User: What chemical problem does this site on a bacterial AlpA family phage regulatory protein pose for a nanobody?

Target: MSELRLYRLADIIGDKKQGIKPIIPVGRSSWYRGVQDGRYPKPVMLTKATPAWRSDEIDALIEKVSQESAAQR

Starting nanobody: DVQLQESGGGLVQAGGSLRLSCAASGSIFDLANIGWWRQAPGKEREFVARIDSHGRTRLADSVKGRFTISIDSAENTLALQMNRLKPEDTAVYYCFALLRPFYWGQGTQVTVSS

Predicted complex (target, then binder):
Amino acid sequence: MSELRLYRLADIIGDKKQGIKPIIPVGRSSWYRGVQDGRYPKPVMLTKATPAWRSDEIDALIEKVSQESAAQR
Amino acid sequence: DVQLQESGGGLVQAGGSLRLSCAASGSIFDLANIGWWRQAPGKEREFVARIDSHGRTRLADSVKGRFTISIDSAENTLALQMNRLKPEDTAVYYCFALLRPFYWGQGTQVTVSS
């Protein structure tokens, strides 16, 4: 069983000031547009102002995008 | 552009081991993810393993406990240690990297005989 983590935005797209490298290399605007459009997972709200994302859904997203890239090859 | 080159493939008997390597032209630590996919004849590419920029690894269920993925920072290479190989592991193994866009190597053949 994989361990479930909750990622904050900086854990996903990175943050240069904090020295956090991205695991999905997109900008903040692009990320939230993808969430709105259903292309990226919706967050779990830890508070009304504190979004987080399930690691299993982020893993699935990475695999989906990789699979789409492999099919275009 | 990131260029990826696989090596270490070959023929091995079932139960044996192989170690694949992937050399990257840029720093591996600048990549968001780097990993391995495989493709058996007549099948779609299948995810095998990846390691992200935070060092977390993910392996496909079919290879958990048998395969290990790691980065050699000194050599700037990605490694896939494959143990307890089965004929079902026979495939071309591709190195991939996620940055923008995806980058793929040319593949290395792994053949596991019964």

Model: The binder has to cover greasy side chains while accommodating charges of both signs. A target loop presents Lys21 beside Ile23 and Pro25, while a target helix sets acidic Asp59 and Glu63 around Ile62, with Val65 farther along. All structures and binding effects here are computed predictions, plausible but unmeasured.

Numbering is sequential along each chain, not by an antibody scheme. Each variant is compared with the parent sequence, the best design so far.

User: Is phenylalanine 102 to glutamate, in CDR3, bad news for binding?

Model: Yes, predicted binding suffers. Phe102 rests against the target's Val65, Ser66 and Ser69. The variant has no reliable pose, but burying a carboxylate on that uncharged patch is probably costly.

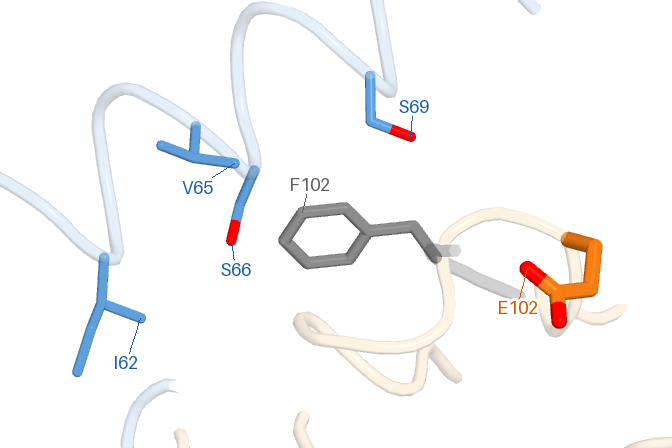
Phenylalanine 102 to glutamate on the parent's pose near target Val65, Ser66 and Ser69, with the old side chain gray, the new orange and target residues blue. Only one of the repeated predictions is pictured each time, with dashes for its possible hydrogen bonds; the description keeps to bonds found in a majority of the models.

User: Do phenylalanine 29 to aspartate, arginine 50 to isoleucine and histidine 54 to tryptophan together do anything to binding?

Model: Yes, they greatly weaken predicted binding, leaving the pose uncertain. In the parent sequence, Phe29's backbone and His54 hydrogen-bond to target Lys21, and His54 also touches target Asp11 and Ile23. Arg50 forms salt bridges with target Asp59 and Glu63. Any of these edits could contribute.

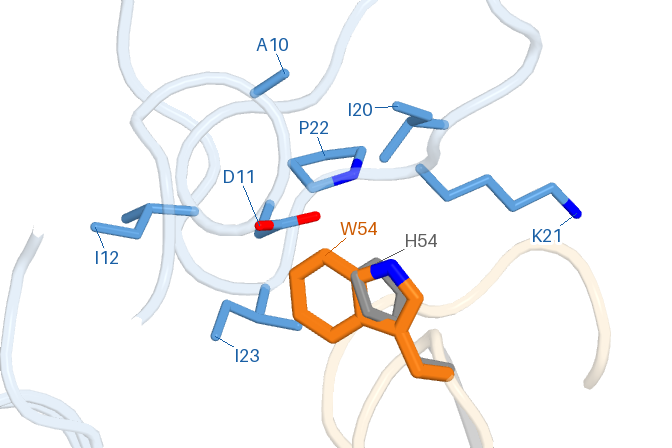
Histidine 54 to tryptophan on the parent's pose, near target Asp11, Lys21 and Ile23.

User: With arginine 50 to threonine alone, would you call the binder stronger or weaker?

Model: Much weaker, by prediction, with no dependable pose. This CDR2 arginine lies across target Ile62 as it pairs with the helix's acids. Short, neutral threonine presumably supplies neither the reach nor the charge.

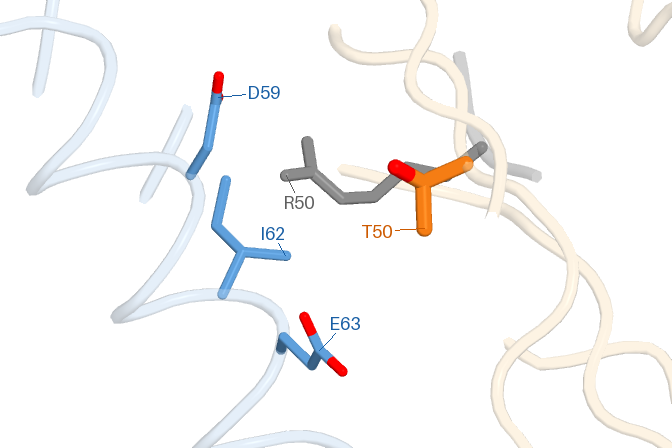
Arginine 50 to threonine, with target Asp59, Ile62 and Glu63.

User: After alanine 32 to valine, asparagine 33 to glycine and arginine 100 to lysine, does the binder attach better?

Model: No, it is expected to attach far less well. Ala32 and Arg100 normally meet target Pro25, while Asn33 hydrogen-bonds to the backbone of target Ile23. Glycine lacks that amide side chain and valine may crowd the loop, but there is no trustworthy pose to check.

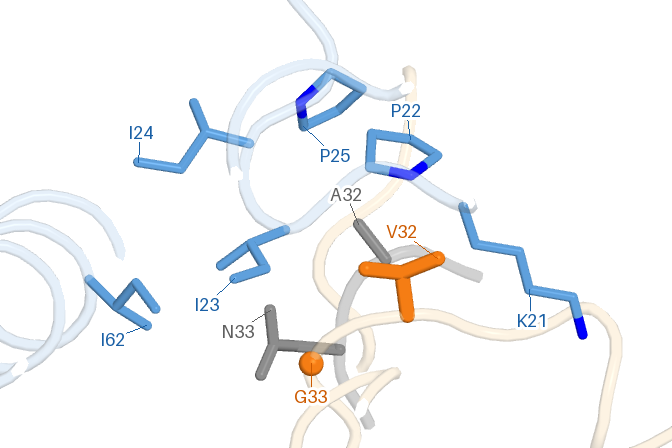
Alanine 32 to valine and asparagine 33 to glycine, with target Ile23, Pro25 and Ile62.

User: True or false: asparagine 33 to glutamine strengthens binding.

Model: True, predicted binding improves, and this becomes the parent sequence. The CDR1 residue still bonds to the backbone of target Ile23 and touches target Ile62. Elsewhere, binder Arg58 gains a salt bridge to target Asp59. The extra methylene may let the surfaces settle together more comfortably.

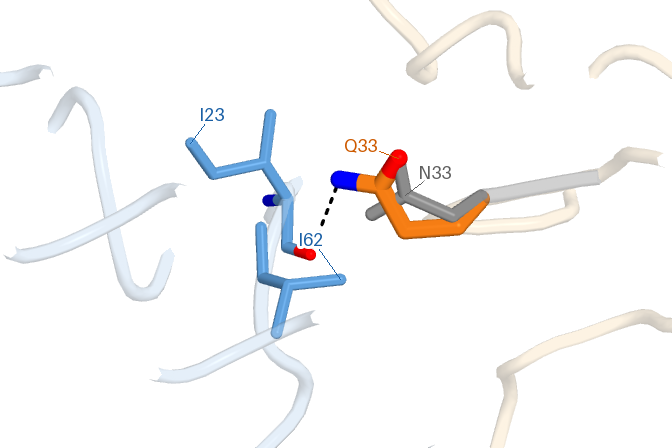
Asparagine 33 to glutamine, with target Ile23 and Ile62.

User: Is aspartate 52 to asparagine, in CDR2, neutral for binding?

Model: Yes, it is computed to be neutral and is not kept. Both side chains lean on target Ile23, suggesting that the charge is dispensable. A new hydrogen bond from binder Arg56 to target Tyr7 brings no clear benefit.

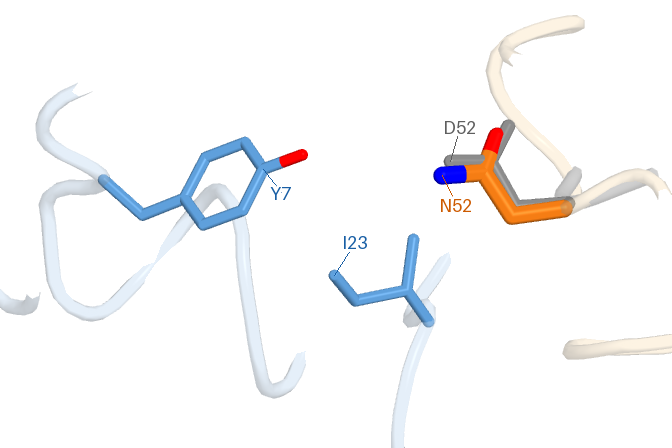
Aspartate 52 to asparagine, with target Tyr7 and Ile23.

User: Frankly, is leucine 99 to lysine bad news?

Model: Yes, modelled binding suffers. Either CDR3 residue only grazes target Pro25, so local contacts explain little. Binder Asp30 does lose its salt bridge to target Lys21, which may account for the decline.

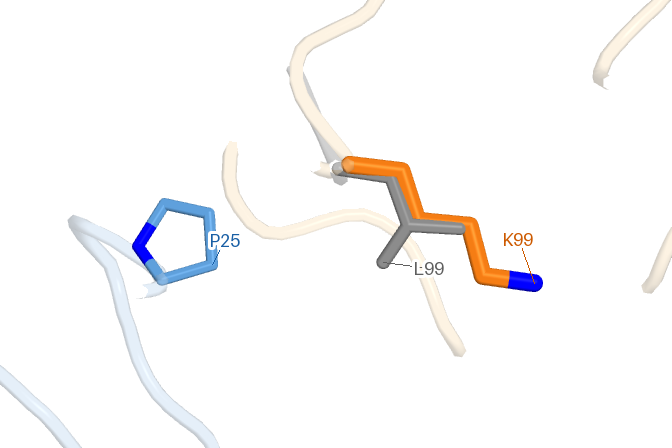
Leucine 99 to lysine, with target Pro25.

User: Do alanine 32 to proline, serine 53 to leucine and arginine 56 to lysine affect binding at all?

Model: Yes, predicted binding falls steeply, with no settled pose. Ala32 nestles against target Ile23 and Pro25, and Ser53 hydrogen-bonds to the backbone of target Pro22. Proline might distort CDR1, and leucine lacks a hydroxyl. Lysine keeps the positive charge that sits near target Arg5. Their separate effects are unknown.

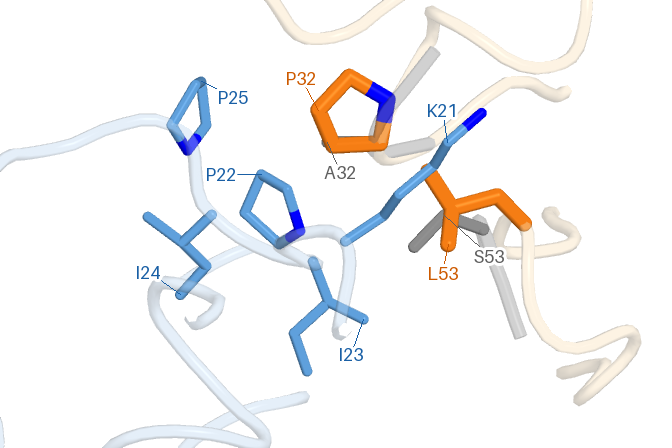
Alanine 32 to proline and serine 53 to leucine, with target Pro22, Ile23 and Pro25.

User: Would aspartate 30 to tryptophan make a stronger or weaker binder?

Model: Weaker, in the prediction. The CDR1 salt bridge to target Lys21 gives way to simple packing, and binder Phe29 likewise trades its backbone hydrogen bond for packing. That lysine seems better served by polar partners.

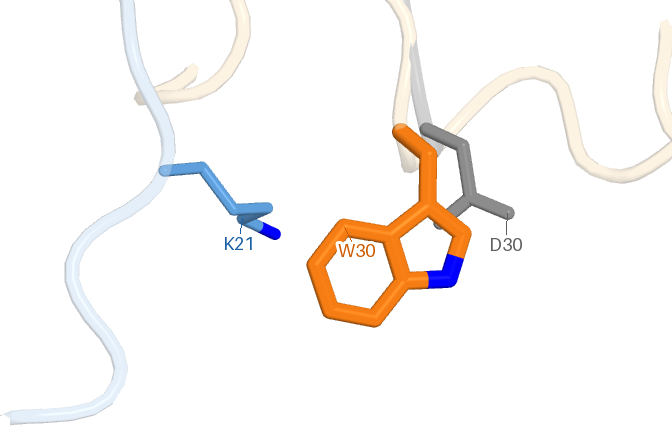
Aspartate 30 to tryptophan, with target Lys21.

User: Can you say whether the binder attaches better after arginine 56 to tyrosine, threonine 57 to lysine and arginine 100 to aspartate?

Model: Yes, it is predicted to attach better, and all three edits enter the parent sequence. In CDR2, Tyr56 lies against target Arg5, plausibly relieving repulsion between the arginines. Position 57 has no lasting target contact either way. Asp100 only brushes target Pro25, giving up Arg100's packing and hydrogen bond there. No single edit can be credited.

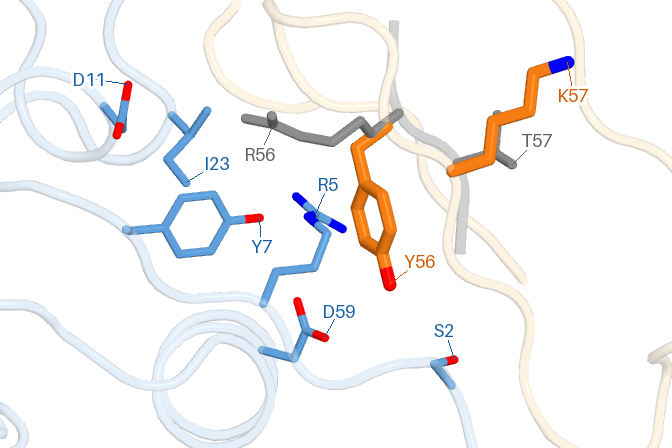
Arginine 56 to tyrosine and threonine 57 to lysine, with target Arg5, Tyr7 and Asp59.

User: True or false: arginine 50 to tyrosine strengthens binding.

Model: False; computed binding gets much weaker. Tyrosine still covers target Ile62, but a hydrogen bond to target Asp59 replaces the salt bridges. In the binder's framework, Trp37 gains contact with target Glu63, while Arg45 loses its backbone hydrogen bond to target Gln67. Alongside the threonine result, this suggests that position 50 needs its charge.

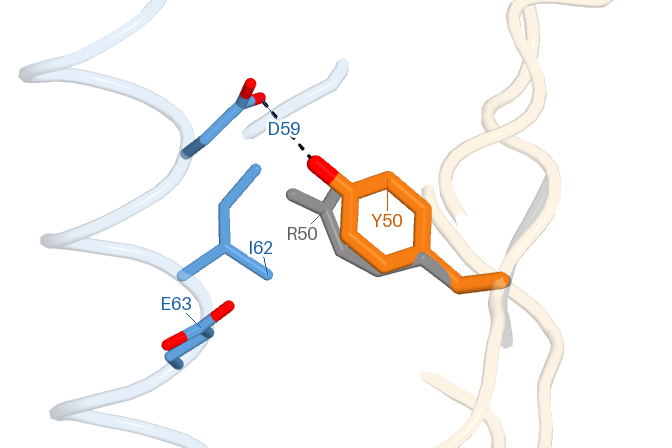
Arginine 50 to tyrosine, with target Asp59, Ile62 and Glu63.

User: Is combining serine 53 to arginine, leucine 98 to phenylalanine and leucine 99 to valine neutral?

Model: No, it is predicted to be very detrimental, and the binder cannot be placed reliably. Ser53 fits against target Lys21 and Pro22, Leu98 meets target Pro25, and Leu99 skims it. A bulky cation beside that lysine is a suspect, though the CDR3 edits may matter too.

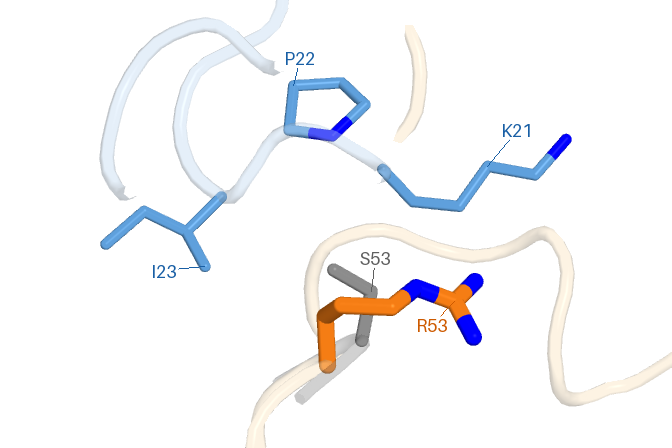
Serine 53 to arginine, with target Lys21, Pro22 and Ile23.

User: Are aspartate 30 to glycine, arginine 50 to glutamine and phenylalanine 102 to asparagine bad news?

Model: Yes, expected binding suffers badly, and no clear pose emerges. The edits remove charged partners for target Lys21, Asp59 and Glu63, plus the ring covering target Val65, probably loosening the hold on both loop and helix.

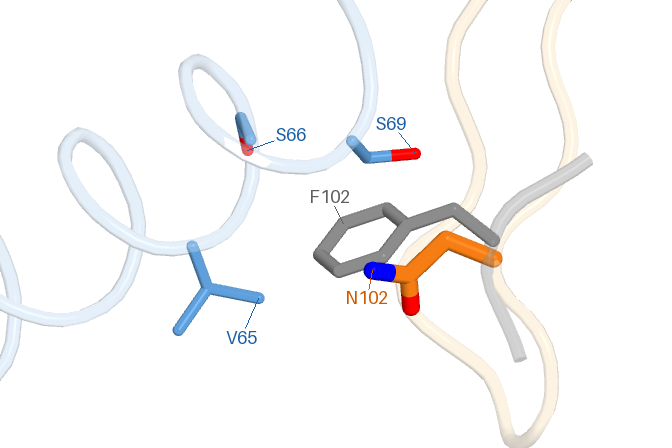
Phenylalanine 102 to asparagine, with target Val65, Ser66 and Ser69.

User: Does phenylalanine 102 to leucine do anything to binding?

Model: Not really; the prediction is neutral, so the parent sequence stands. Leucine covers the same target Val65, Ser66 and Ser69, and binder Trp37 picks up target Glu63. A nonpolar side chain apparently serves here without being aromatic.

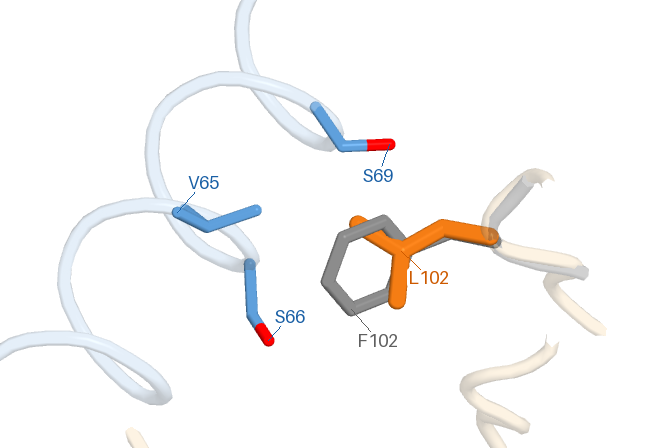
Phenylalanine 102 to leucine, with target Val65, Ser66 and Ser69.

User: With aspartate 30 to isoleucine, arginine 58 to glycine and leucine 99 to tyrosine, is the binder stronger or weaker?

Model: Weaker, as modelled. Positions 30 and 58 lose steady contact, including their respective salt bridges to target Lys21 and Glu63. Tyr99, like leucine, hardly reaches target Pro25. The lost charge pairs are a likely cause, though neither is isolated.

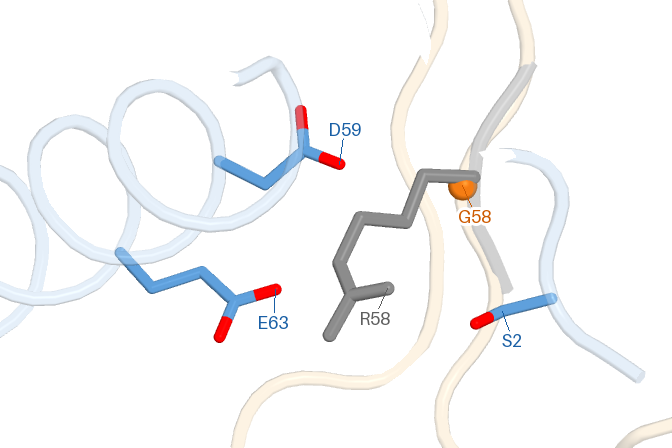
Arginine 58 to glycine, with target Ser2, Asp59 and Glu63.

User: After phenylalanine 29 to arginine, aspartate 52 to serine and phenylalanine 102 to tyrosine, does it attach better?

Model: No, predicted attachment is far poorer. Arg29 keeps the backbone hydrogen bond but brings positive charge close to target Lys21, and Ser52 nearly loses target Ile23. Tyr102 retains the helix contacts. Binder Trp37 gains target Ala70, while binder Arg45 loses its bond to target Gln67. Repulsion and poorer packing may add up.

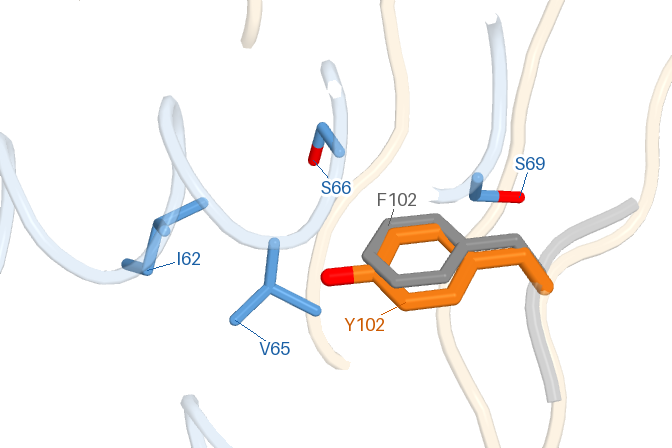
Phenylalanine 102 to tyrosine, with target Val65, Ser66 and Ser69.

User: True or false: leucine 98 to tyrosine strengthens binding.

Model: False; predicted binding is essentially unchanged, and leucine stays. The ring adds target Ile24 and Val65 to the existing Pro25 contact, and binder Trp104 settles against target Ser69. Losing the bond between binder Arg45 and target Gln67 may offset those gains.

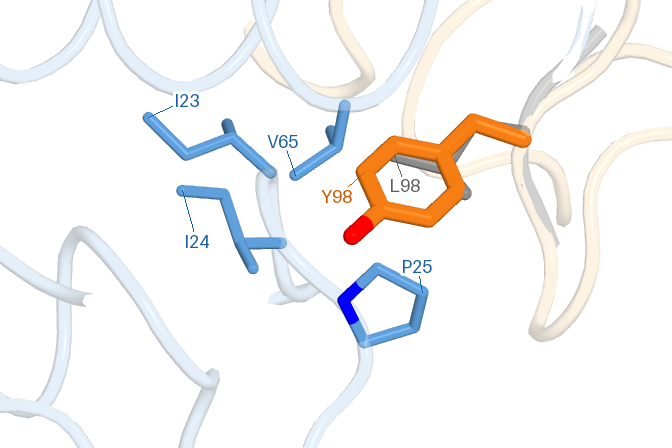
Leucine 98 to tyrosine, with target Ile24, Pro25 and Val65.

User: Which design comes out best overall?

Model: The one carrying asparagine 33 to glutamine, arginine 56 to tyrosine, threonine 57 to lysine and arginine 100 to aspartate. It is predicted to bind far better than the start, with moderate confidence in its interface.

Final nanobody: DVQLQESGGGLVQAGGSLRLSCAASGSIFDLAQIGWWRQAPGKEREFVARIDSHGYKRLADSVKGRFTISIDSAENTLALQMNRLKPEDTAVYYCFALLDPFYWGQGTQVTVSS

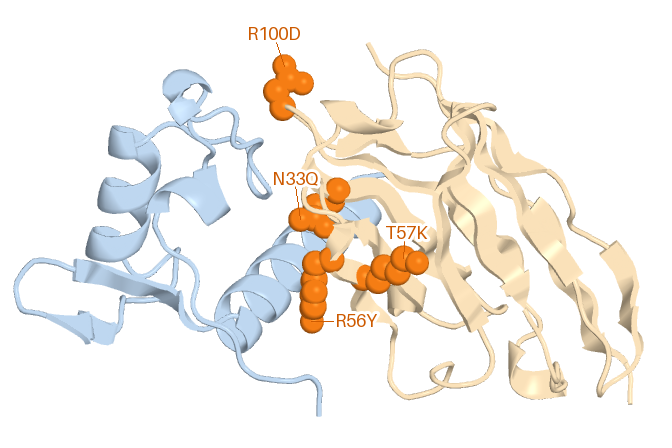
The final complex, with the target pale blue, the binder pale orange and side chains that differ from the start as orange spheres.

User: What does this target want from a binder?

Model: The predictions most clearly favor arginine at binder position 50, facing target Asp59 and Glu63, probably supported by binder Arg58. Along the same helix, they favor phenylalanine or leucine at binder position 102, while framework Trp37, Arg45 and Trp104 extend the contact.

Against the target loop, they favor Asp30 to pair with target Lys21, and Gln33 to bond with the backbone. Small residues at binder positions 32 and 53, and tyrosine at 56 beside target Arg5, also look suitable, though that evidence comes from combined edits. Asparagine at 52 and tyrosine at 98 are tolerated without gain.

The predictions argue against removing the binder's salt bridges, placing glutamate at 102 or lysine at 99 and, more tentatively, putting positive charge beside target Lys21 or Arg5.